# Fitting an antibody to a Bacillota ferredoxin

A tyrosine flanked by aspartates on neighbouring helical turns marks this site on a ferredoxin from Bacillota. The binder is an antibody Fv, numbered sequentially along its heavy and light chains. Nothing here is measured: every structure and every effect is computed.

Target: MKMSIGEKKILFVFGCPNREATVDRLYQVADLIPDPAGRKAVEVLADKLDSEGVEKWYRCFFYNMKLEMEAYYRHKAILNRIVGGSMEVDNDEIDED

Starting design: VH: QVQLVQSGAEVKKPGASVKVSCKASGYTFTNGLMHWVRQAPGQGLEWMGRIVVPIGKTKYAPRLQDRVTMTRDTSTSTVYMELSSLRSEDTAVYYCARLNLISNSNYWGQGTTVTVSS VL: DVVMTQSPLSLPVTLGQPASISCKSSQSLEDIFGNTFLHWFQQRPGQSPRRLIYKASDRDSGVPDRFSGSGSGTDFTLKISRVEAEDVGVYYCMQLHVPPLTFGQGTRLEIK

This is the structural model for those sequences.
Amino acid sequence: MKMSIGEKKILFVFGCPNREATVDRLYQVADLIPDPAGRKAVEVLADKLDSEGVEKWYRCFFYNMKLEMEAYYRHKAILNRIVGGSMEVDNDEIDED
Amino acid sequence: QVQLVQSGAEVKKPGASVKVSCKASGYTFTNGLMHWVRQAPGQGLEWMGRIVVPIGKTKYAPRLQDRVTMTRDTSTSTVYMELSSLRSEDTAVYYCARLNLISNSNYWGQGTTVTVSS
Amino acid sequence: DVVMTQSPLSLPVTLGQPASISCKSSQSLEDIFGNTFLHWFQQRPGQSPRRLIYKASDRDSGVPDRFSGSGSGTDFTLKISRVEAEDVGVYYCMQLHVPPLTFGQGTRLEIK
Repeated sequence: MKMSIGEKKILFVFGCPNREATVDRLYQVADLIPDPAGRKAVEVLADKLDSEGVEKWYRCFFYNMKLEMEAYYRHKAILNRIVGGSMEVDNDEIDED
Repeated sequence: QVQLVQSGAEVKKPGASVKVSCKASGYTFTNGLMHWVRQAPGQGLEWMGRIVVPIGKTKYAPRLQDRVTMTRDTSTSTVYMELSSLRSEDTAVYYCARLNLISNSNYWGQGTTVTVSS
Repeated sequence: DVVMTQSPLSLPVTLGQPASISCKSSQSLEDIFGNTFLHWFQQRPGQSPRRLIYKASDRDSGVPDRFSGSGSGTDFTLKISRVEAEDVGVYYCMQLHVPPLTFGQGTRLEIK
């Protein structure tokens, strides 16, 4: 299963190592999103995690993703300090390469 | 304002089935989760299961999973809970509830009394 | 299943005095970010349950500030700073961290 940086950001904030709990949390998060496109994106993520076979690898994936996102935010903070905050534009393109 | 209005009281024989409805208004029905919780006379609360309203996916309490079915009808903004093979122990008040872990959104139906007697 | 254990199960309290209800879970309800998925409900006689507290300490809208929740990990407390007559009822803790959702046995608060 491939996840975008946007999906990983959502999981980093709202997810946990328990797959079933994360699925239910994501559907509850979607309920609070006023923008229909954003709501649908979160619902699609929840449905992807609720599919067959995900339970076998989800917990390991979540811990690895947590480490990845901690590094991502740390790197982003360092870049913002170097350029004085002018790099407030999305750094997601750098990570997607 | 948000309301959850349930169907009326039911009296059933052992072995029968019951289908309780829960009609929602005052919020976007096609979002989020709907839970079912029951309470036997003089006892505490028991979670029965939940339905993901946008897609109709369900999860049930393991003790009930072979007897309970939850469905929804988006055209009428209604969620249903059906419990089959009724026993006297199923005598309870049945609640639908919208429980959100991460916000102050929490709404309960008025309850539906189901009595199973021979 | 996560077992939720409340104490006391019966709590007679004098009007105007404080009350404290304990809830313990059989496993941690805290996620790796420090969020706690523990709620407190009140059920007045003859009524549907009403949530008082979500995420262990956040008060629902319309809930008086005499109600407060605290705790983390496996140990949680609901406090009422000054009990009023309208507080009579049964109080439940509930976890939503690990399916299936589970409730404590309930604590019956009565005015003595």

## The central helix and its surroundings

Q: What comes of leucine in place of heavy Asn31, aspartate in place of heavy Leu101 and tyrosine in place of light Pro99?

A: Predicted affinity falls, so the start remains the working design. There, heavy Asn31 touches target Asp31, heavy Leu101 meets target Gln28, and light Pro99 rests on target Glu20 and Ala21. The candidate cannot be placed reliably, leaving the cause open.

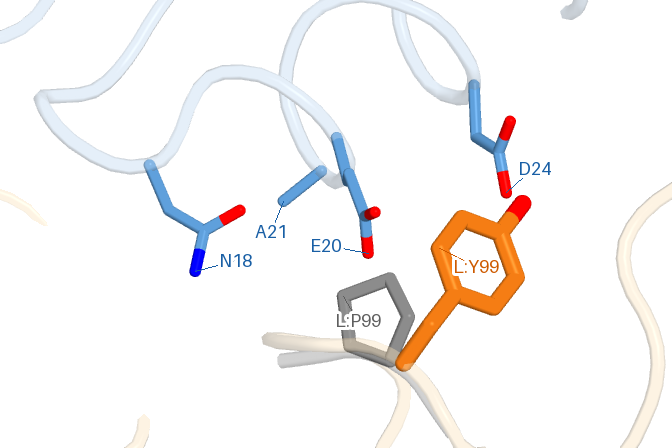
Tyrosine (orange, new) in place of light Pro99 (gray, old), overlaid near target Glu20 and Ala21 (blue). The close-ups each come from a single predicted structure, whose polar contacts are dashed; the discussion ignores those that don't recur across predictions.

Q: What about serine in place of heavy Asn31, methionine in place of heavy Val52 and aspartate in place of heavy Leu99?

A: Predicted affinity holds about level, and the working design stays. The serine hydrogen-bonds to target Asp31, and the methionine reaches target Val23 as well as Tyr27. Heavy Asn100 slips off target Gln28, perhaps offsetting those gains.

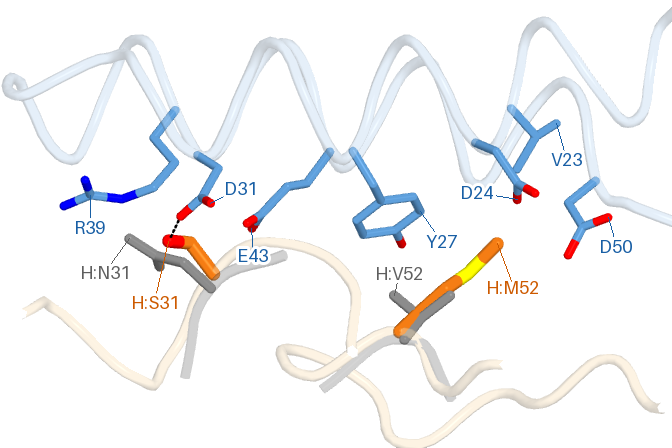
Serine and methionine in place of heavy Asn31 and Val52, with target Val23, Tyr27 and Asp31.

## The light chain's edge of the site

Q: How does serine in place of heavy Pro54 fare, with threonine and aspartate in place of light Ile32 and Phe33?

A: The modelled interaction gets stronger, and all three mutations are kept. The serine hydrogen-bonds to target Glu43, the threonine meets target Tyr63, and the aspartate forms a salt bridge with target Lys66. Polar contacts replace nonpolar packing, but no mutation can be credited alone.

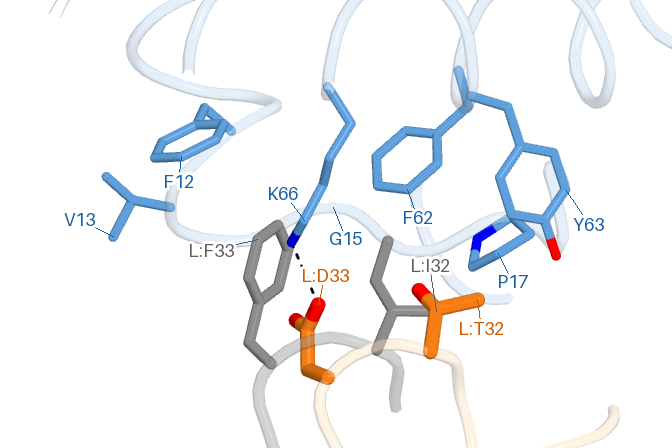
Threonine and aspartate in place of light Ile32 and Phe33, with target Phe62, Tyr63 and Lys66.

Q: What follows from methionine in place of heavy Ser105 and asparagine in place of light Asp33?

A: Predicted affinity rises, and both join the working design. Methionine reaches target Asp31, where serine had no steady partner. Asparagine hydrogen-bonds to target Lys66 and the backbone of target Phe12 and Val13. Unlike aspartate, its amide can donate to backbone carbonyls, which may suit this spot.

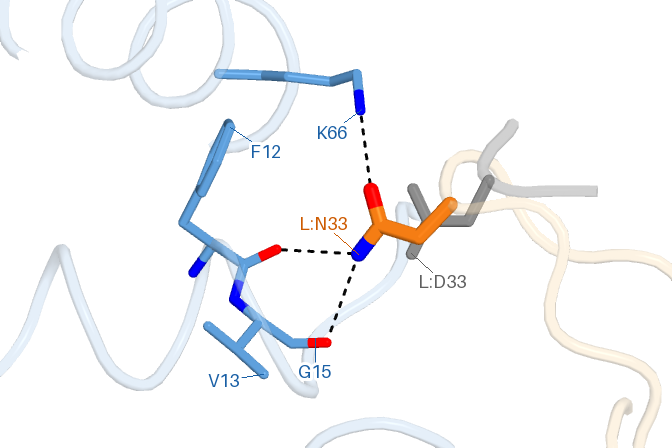
Asparagine in place of light Asp33, with target Phe12, Val13 and Lys66.

Q: And leucine in place of heavy Asn31, with aspartate in place of light Asn33?

A: The pair is predicted to impair binding and is dropped. Leucine keeps the contacts with target Asp31 and Arg39, whereas aspartate loses the amide's hydrogen bonds, making it the likelier cause. Heavy Lys59 also loses its salt bridge to target Asp50.

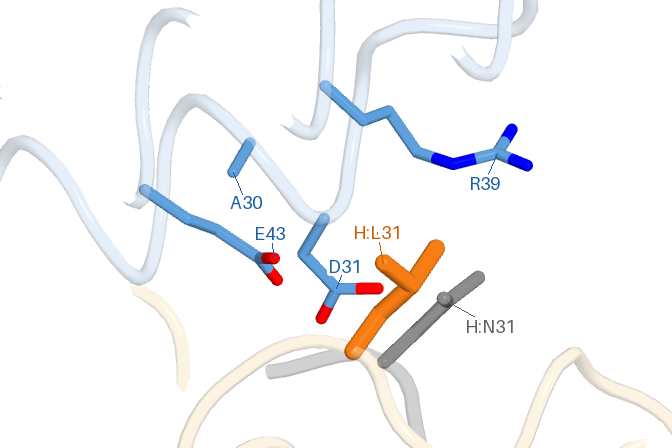
Leucine in place of heavy Asn31, with target Asp31 and Arg39.

Q: What do aspartate, asparagine and tyrosine do in place of light Asn33, His97 and Pro99?

A: The predicted effect is strongly negative, and none is kept. The mutations remove the amide beside target Phe12 and Val13, a hydrogen-bond partner of target Arg25, and the ring against target Ala21. No dependable model shows what replaces those contacts.

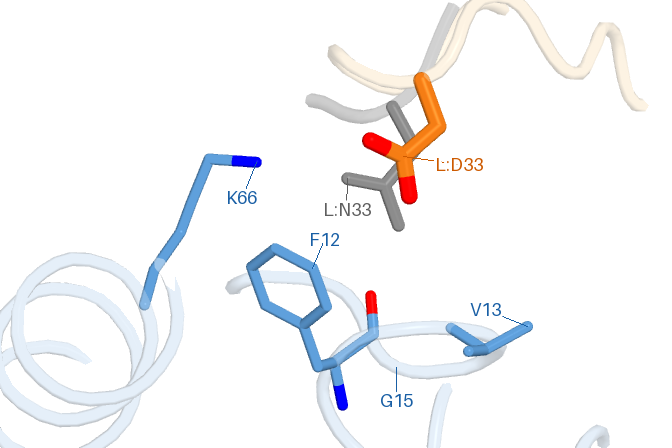
Aspartate in place of light Asn33, overlaid near target Phe12, Val13 and Lys66.

## The acidic patch and the heavy loops

Q: What happens with leucine in place of heavy Asn31 and arginine in place of heavy Lys59?

A: This candidate is predicted to improve binding and becomes the working design. Leucine again preserves the asparagine's contacts. Where lysine paired with target Asp50, arginine's broader charged group also reaches target Glu20 and Asp24, although it lies near the positive target Arg19. Heavy Lys57 gains a hydrogen bond to the backbone of target Asp50. Either mutation may contribute.

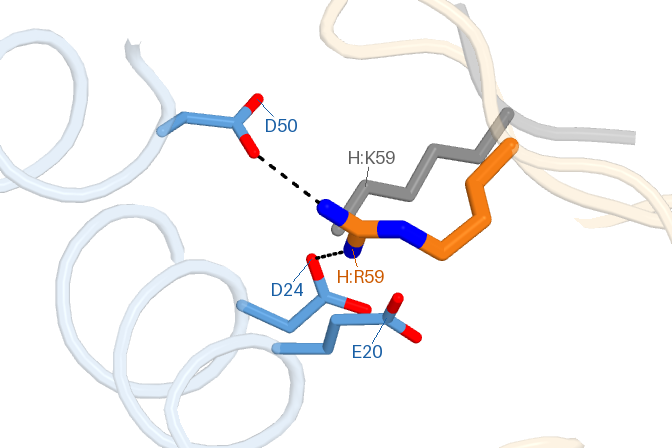
Arginine in place of heavy Lys59, with target Glu20, Asp24 and Asp50.

Q: How about lysine in place of heavy Arg59 and glutamate in place of heavy Asn100?

A: Predicted affinity falls sharply, and both are discarded. Lysine gives up the bridges to target Glu20 and Asp24. Glutamate loses asparagine's hydrogen bond to the backbone of target Gln28 and its contact with target Leu32, and its charge may be unwelcome on this acidic helix.

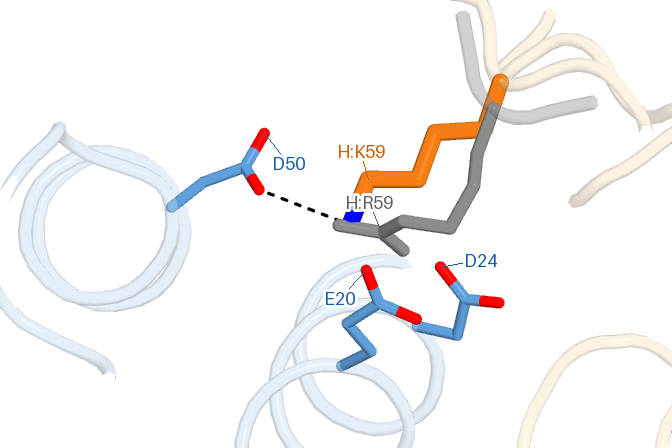
Lysine in place of heavy Arg59, with target Glu20, Asp24 and Asp50.

Q: What of methionine in place of heavy Lys57, with tryptophan in place of both heavy Asn100 and light Thr32?

A: The modelled interaction gets much weaker, so the working design stands. Methionine cannot keep the salt bridge to target Asp50, and the heavy tryptophan loses the bond to target Gln28. The light tryptophan adds contact with target Tyr63, but extra bulk apparently does not repay the polar losses.

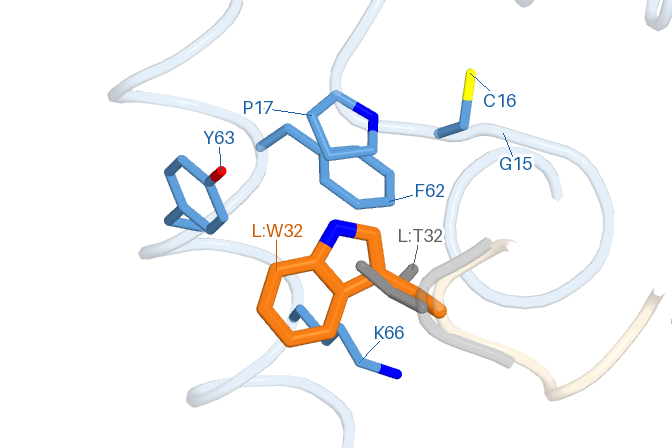
Tryptophan in place of light Thr32, with target Pro17, Phe62, Tyr63 and Lys66.

Q: What results from asparagine in place of heavy Leu33 and alanine in place of heavy Asn100?

A: Predicted affinity falls steeply, and neither is retained. Heavy Leu33 lay against target Asp24, Tyr27 and Gln28, and alanine lacks the amide that bonded to that glutamine's backbone. Both mutations could loosen the hold on the helix, though the candidate has no trustworthy placement.

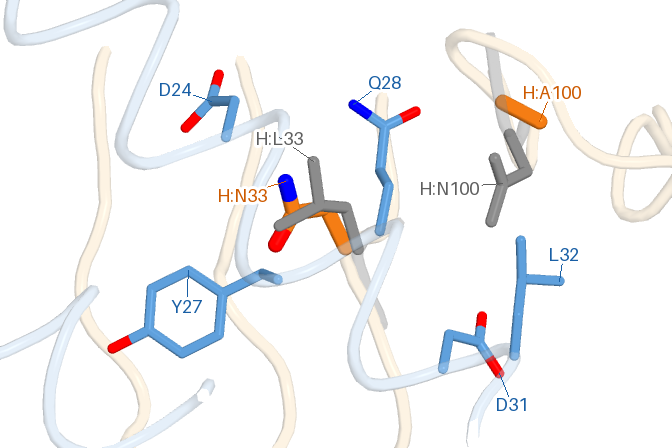
Asparagine and alanine in place of heavy Leu33 and Asn100, overlaid near target Tyr27, Gln28 and Leu32.

Q: What about tyrosine in place of heavy Arg59 and lysine in place of light Pro99?

A: The predicted effect is large and negative, and the candidate is set aside. The antibody docks differently: tyrosine finds no steady partner to replace arginine's salt bridges, and lysine pairs with target Glu43 instead of resting on target Glu20 and Ala21.

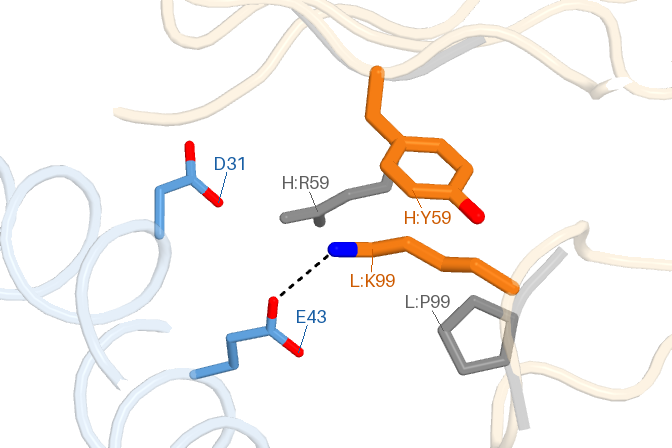
Tyrosine and lysine in place of heavy Arg59 and light Pro99, overlaid near target Asp31 and Glu43.

Q: How do asparagine in place of heavy Arg50 and tyrosine in place of light Pro99 fare?

A: They are predicted to impair binding severely and are dropped. Asparagine cannot form arginine's salt bridge with target Asp24, and tyrosine may crowd target Glu20 and Ala21. Like the earlier candidates carrying this tyrosine, this one cannot be docked with confidence, though the mutation never appears alone.

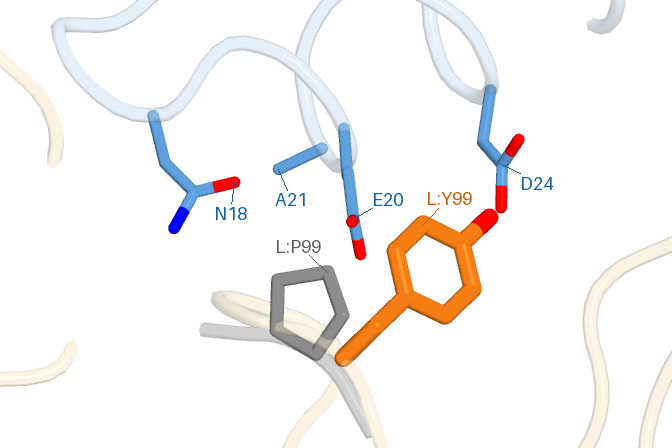
Tyrosine in place of light Pro99, overlaid near target Glu20, Ala21 and Asp24.

Q: What comes of tyrosine in place of both heavy Leu31 and Arg98, with isoleucine in place of heavy Leu99?

A: The modelled interaction gets weaker, leaving the working design unchanged. Heavy Tyr31 extends to target Glu43, and the isoleucine, like leucine, only grazes target Gln28. Heavy Tyr98 trades a salt bridge with target Asp31 for a hydrogen bond, plausibly a poor exchange.

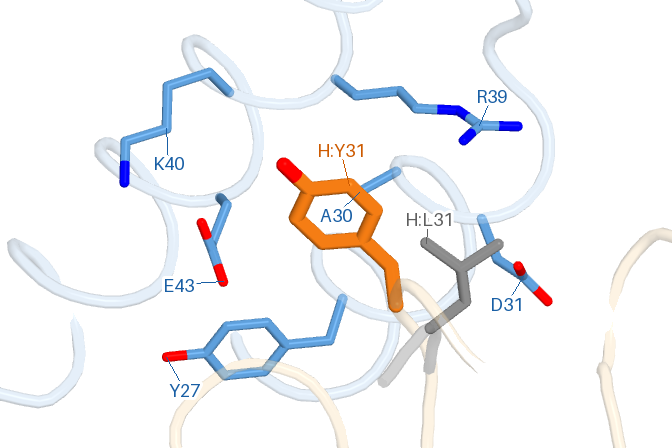
Tyrosine in place of heavy Leu31, with target Asp31, Arg39 and Glu43.

## Where heavy and light chains share the helix

Q: What follows from lysine in place of heavy Arg59, with aspartate and glutamine in place of light Leu96 and His97?

A: Predicted affinity rises, and all three carry forward. Glutamine hydrogen-bonds to target Arg25, which histidine only brushes in the preceding working design, while aspartate makes faint contact with target Ala21 and Gln28. Lysine again forfeits the bridges to target Glu20 and Asp24. They therefore seem dispensable, which points to heavy Glu100 as the likelier problem in the earlier pairing.

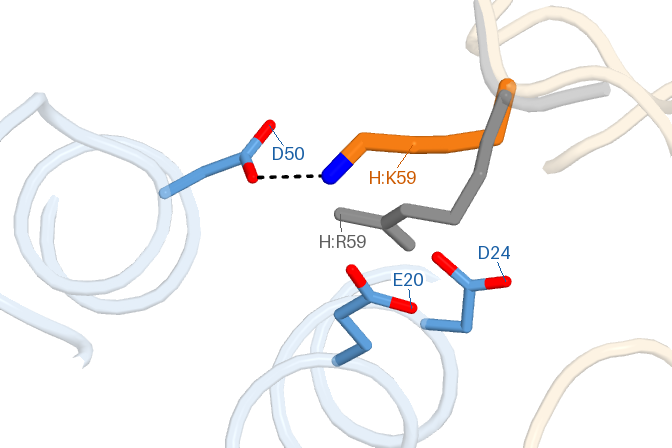
Lysine in place of heavy Arg59, beside target Glu20, Asp24 and Asp50.

Q: What do histidine, proline and valine do in place of heavy Gly32, Arg50 and Ser103?

A: The modelled interaction gets far weaker, and none is adopted. Arginine's bridge to target Asp24 and serine's contact with target Leu32 vanish. The antibody shifts, with histidine skimming target His75 and proline skimming target Ile82 and Val83.

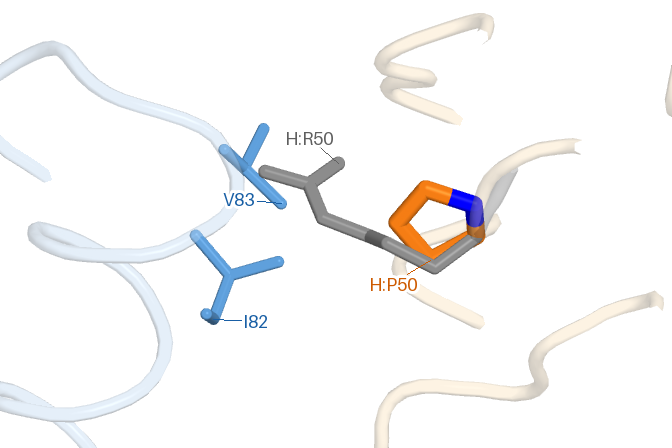
Proline in place of heavy Arg50, overlaid near target Ile82 and Val83.

Q: And asparagine in place of light Asp96, with tyrosine in place of light Gln97?

A: The predicted effect is negative, so the working design stays. Asparagine's contacts are as faint as aspartate's. Tyrosine only grazes target Ala21 and the loop around target Pro17, so the lost hydrogen bond to target Arg25 may explain the fall.

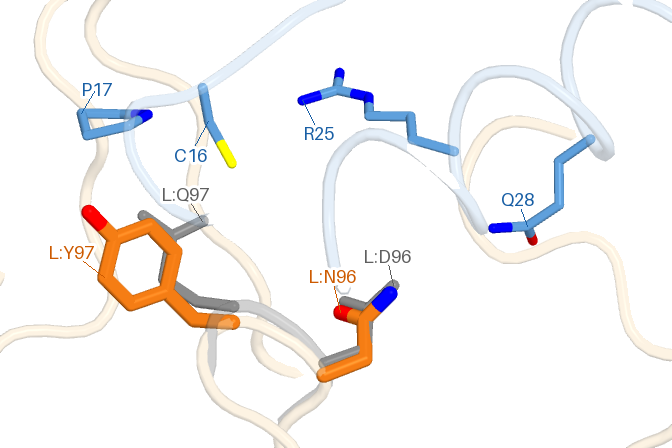
Asparagine and tyrosine in place of light Asp96 and Gln97, with target Pro17, Arg25 and Gln28.

## The whole interface

The best design is the candidate that introduces light Asp96 and Gln97. It also carries heavy Leu31, Ser54 and Met105 and light Thr32 and Asn33, and its predicted binding is far stronger than the start's.

Final design: VH: QVQLVQSGAEVKKPGASVKVSCKASGYTFTLGLMHWVRQAPGQGLEWMGRIVVSIGKTKYAPRLQDRVTMTRDTSTSTVYMELSSLRSEDTAVYYCARLNLISNMNYWGQGTTVTVSS VL: DVVMTQSPLSLPVTLGQPASISCKSSQSLEDTNGNTFLHWFQQRPGQSPRRLIYKASDRDSGVPDRFSGSGSGTDFTLKISRVEAEDVGVYYCMQDQVPPLTFGQGTRLEIK

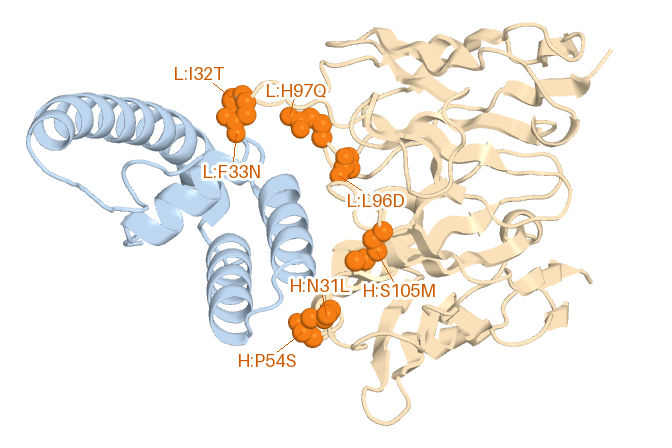
The final complex, with the target pale blue, the binder pale orange and side chains that differ from the start as orange spheres.

The predictions favor positive side chains facing the target's acids: heavy Arg50 at target Asp24, heavy Arg98 at target Asp31, and heavy Lys57 with lysine or arginine at heavy position 59 near target Asp50. Nonpolar heavy Leu33, Val52 and Ile102 cover the helix from target Tyr27 to Leu32.

They also favor neutral amides for hydrogen bonding: heavy Asn100 at the backbone of target Gln28, light Asn33 at the backbone of target Phe12 and Val13, and light Gln97 at target Arg25.

Because the mutations come in groups, each preference is an inference. With that caution, the predictions argue against removing heavy Arg50 or Arg98, replacing heavy Asn100, or putting a long or bulky side chain in place of light Pro99.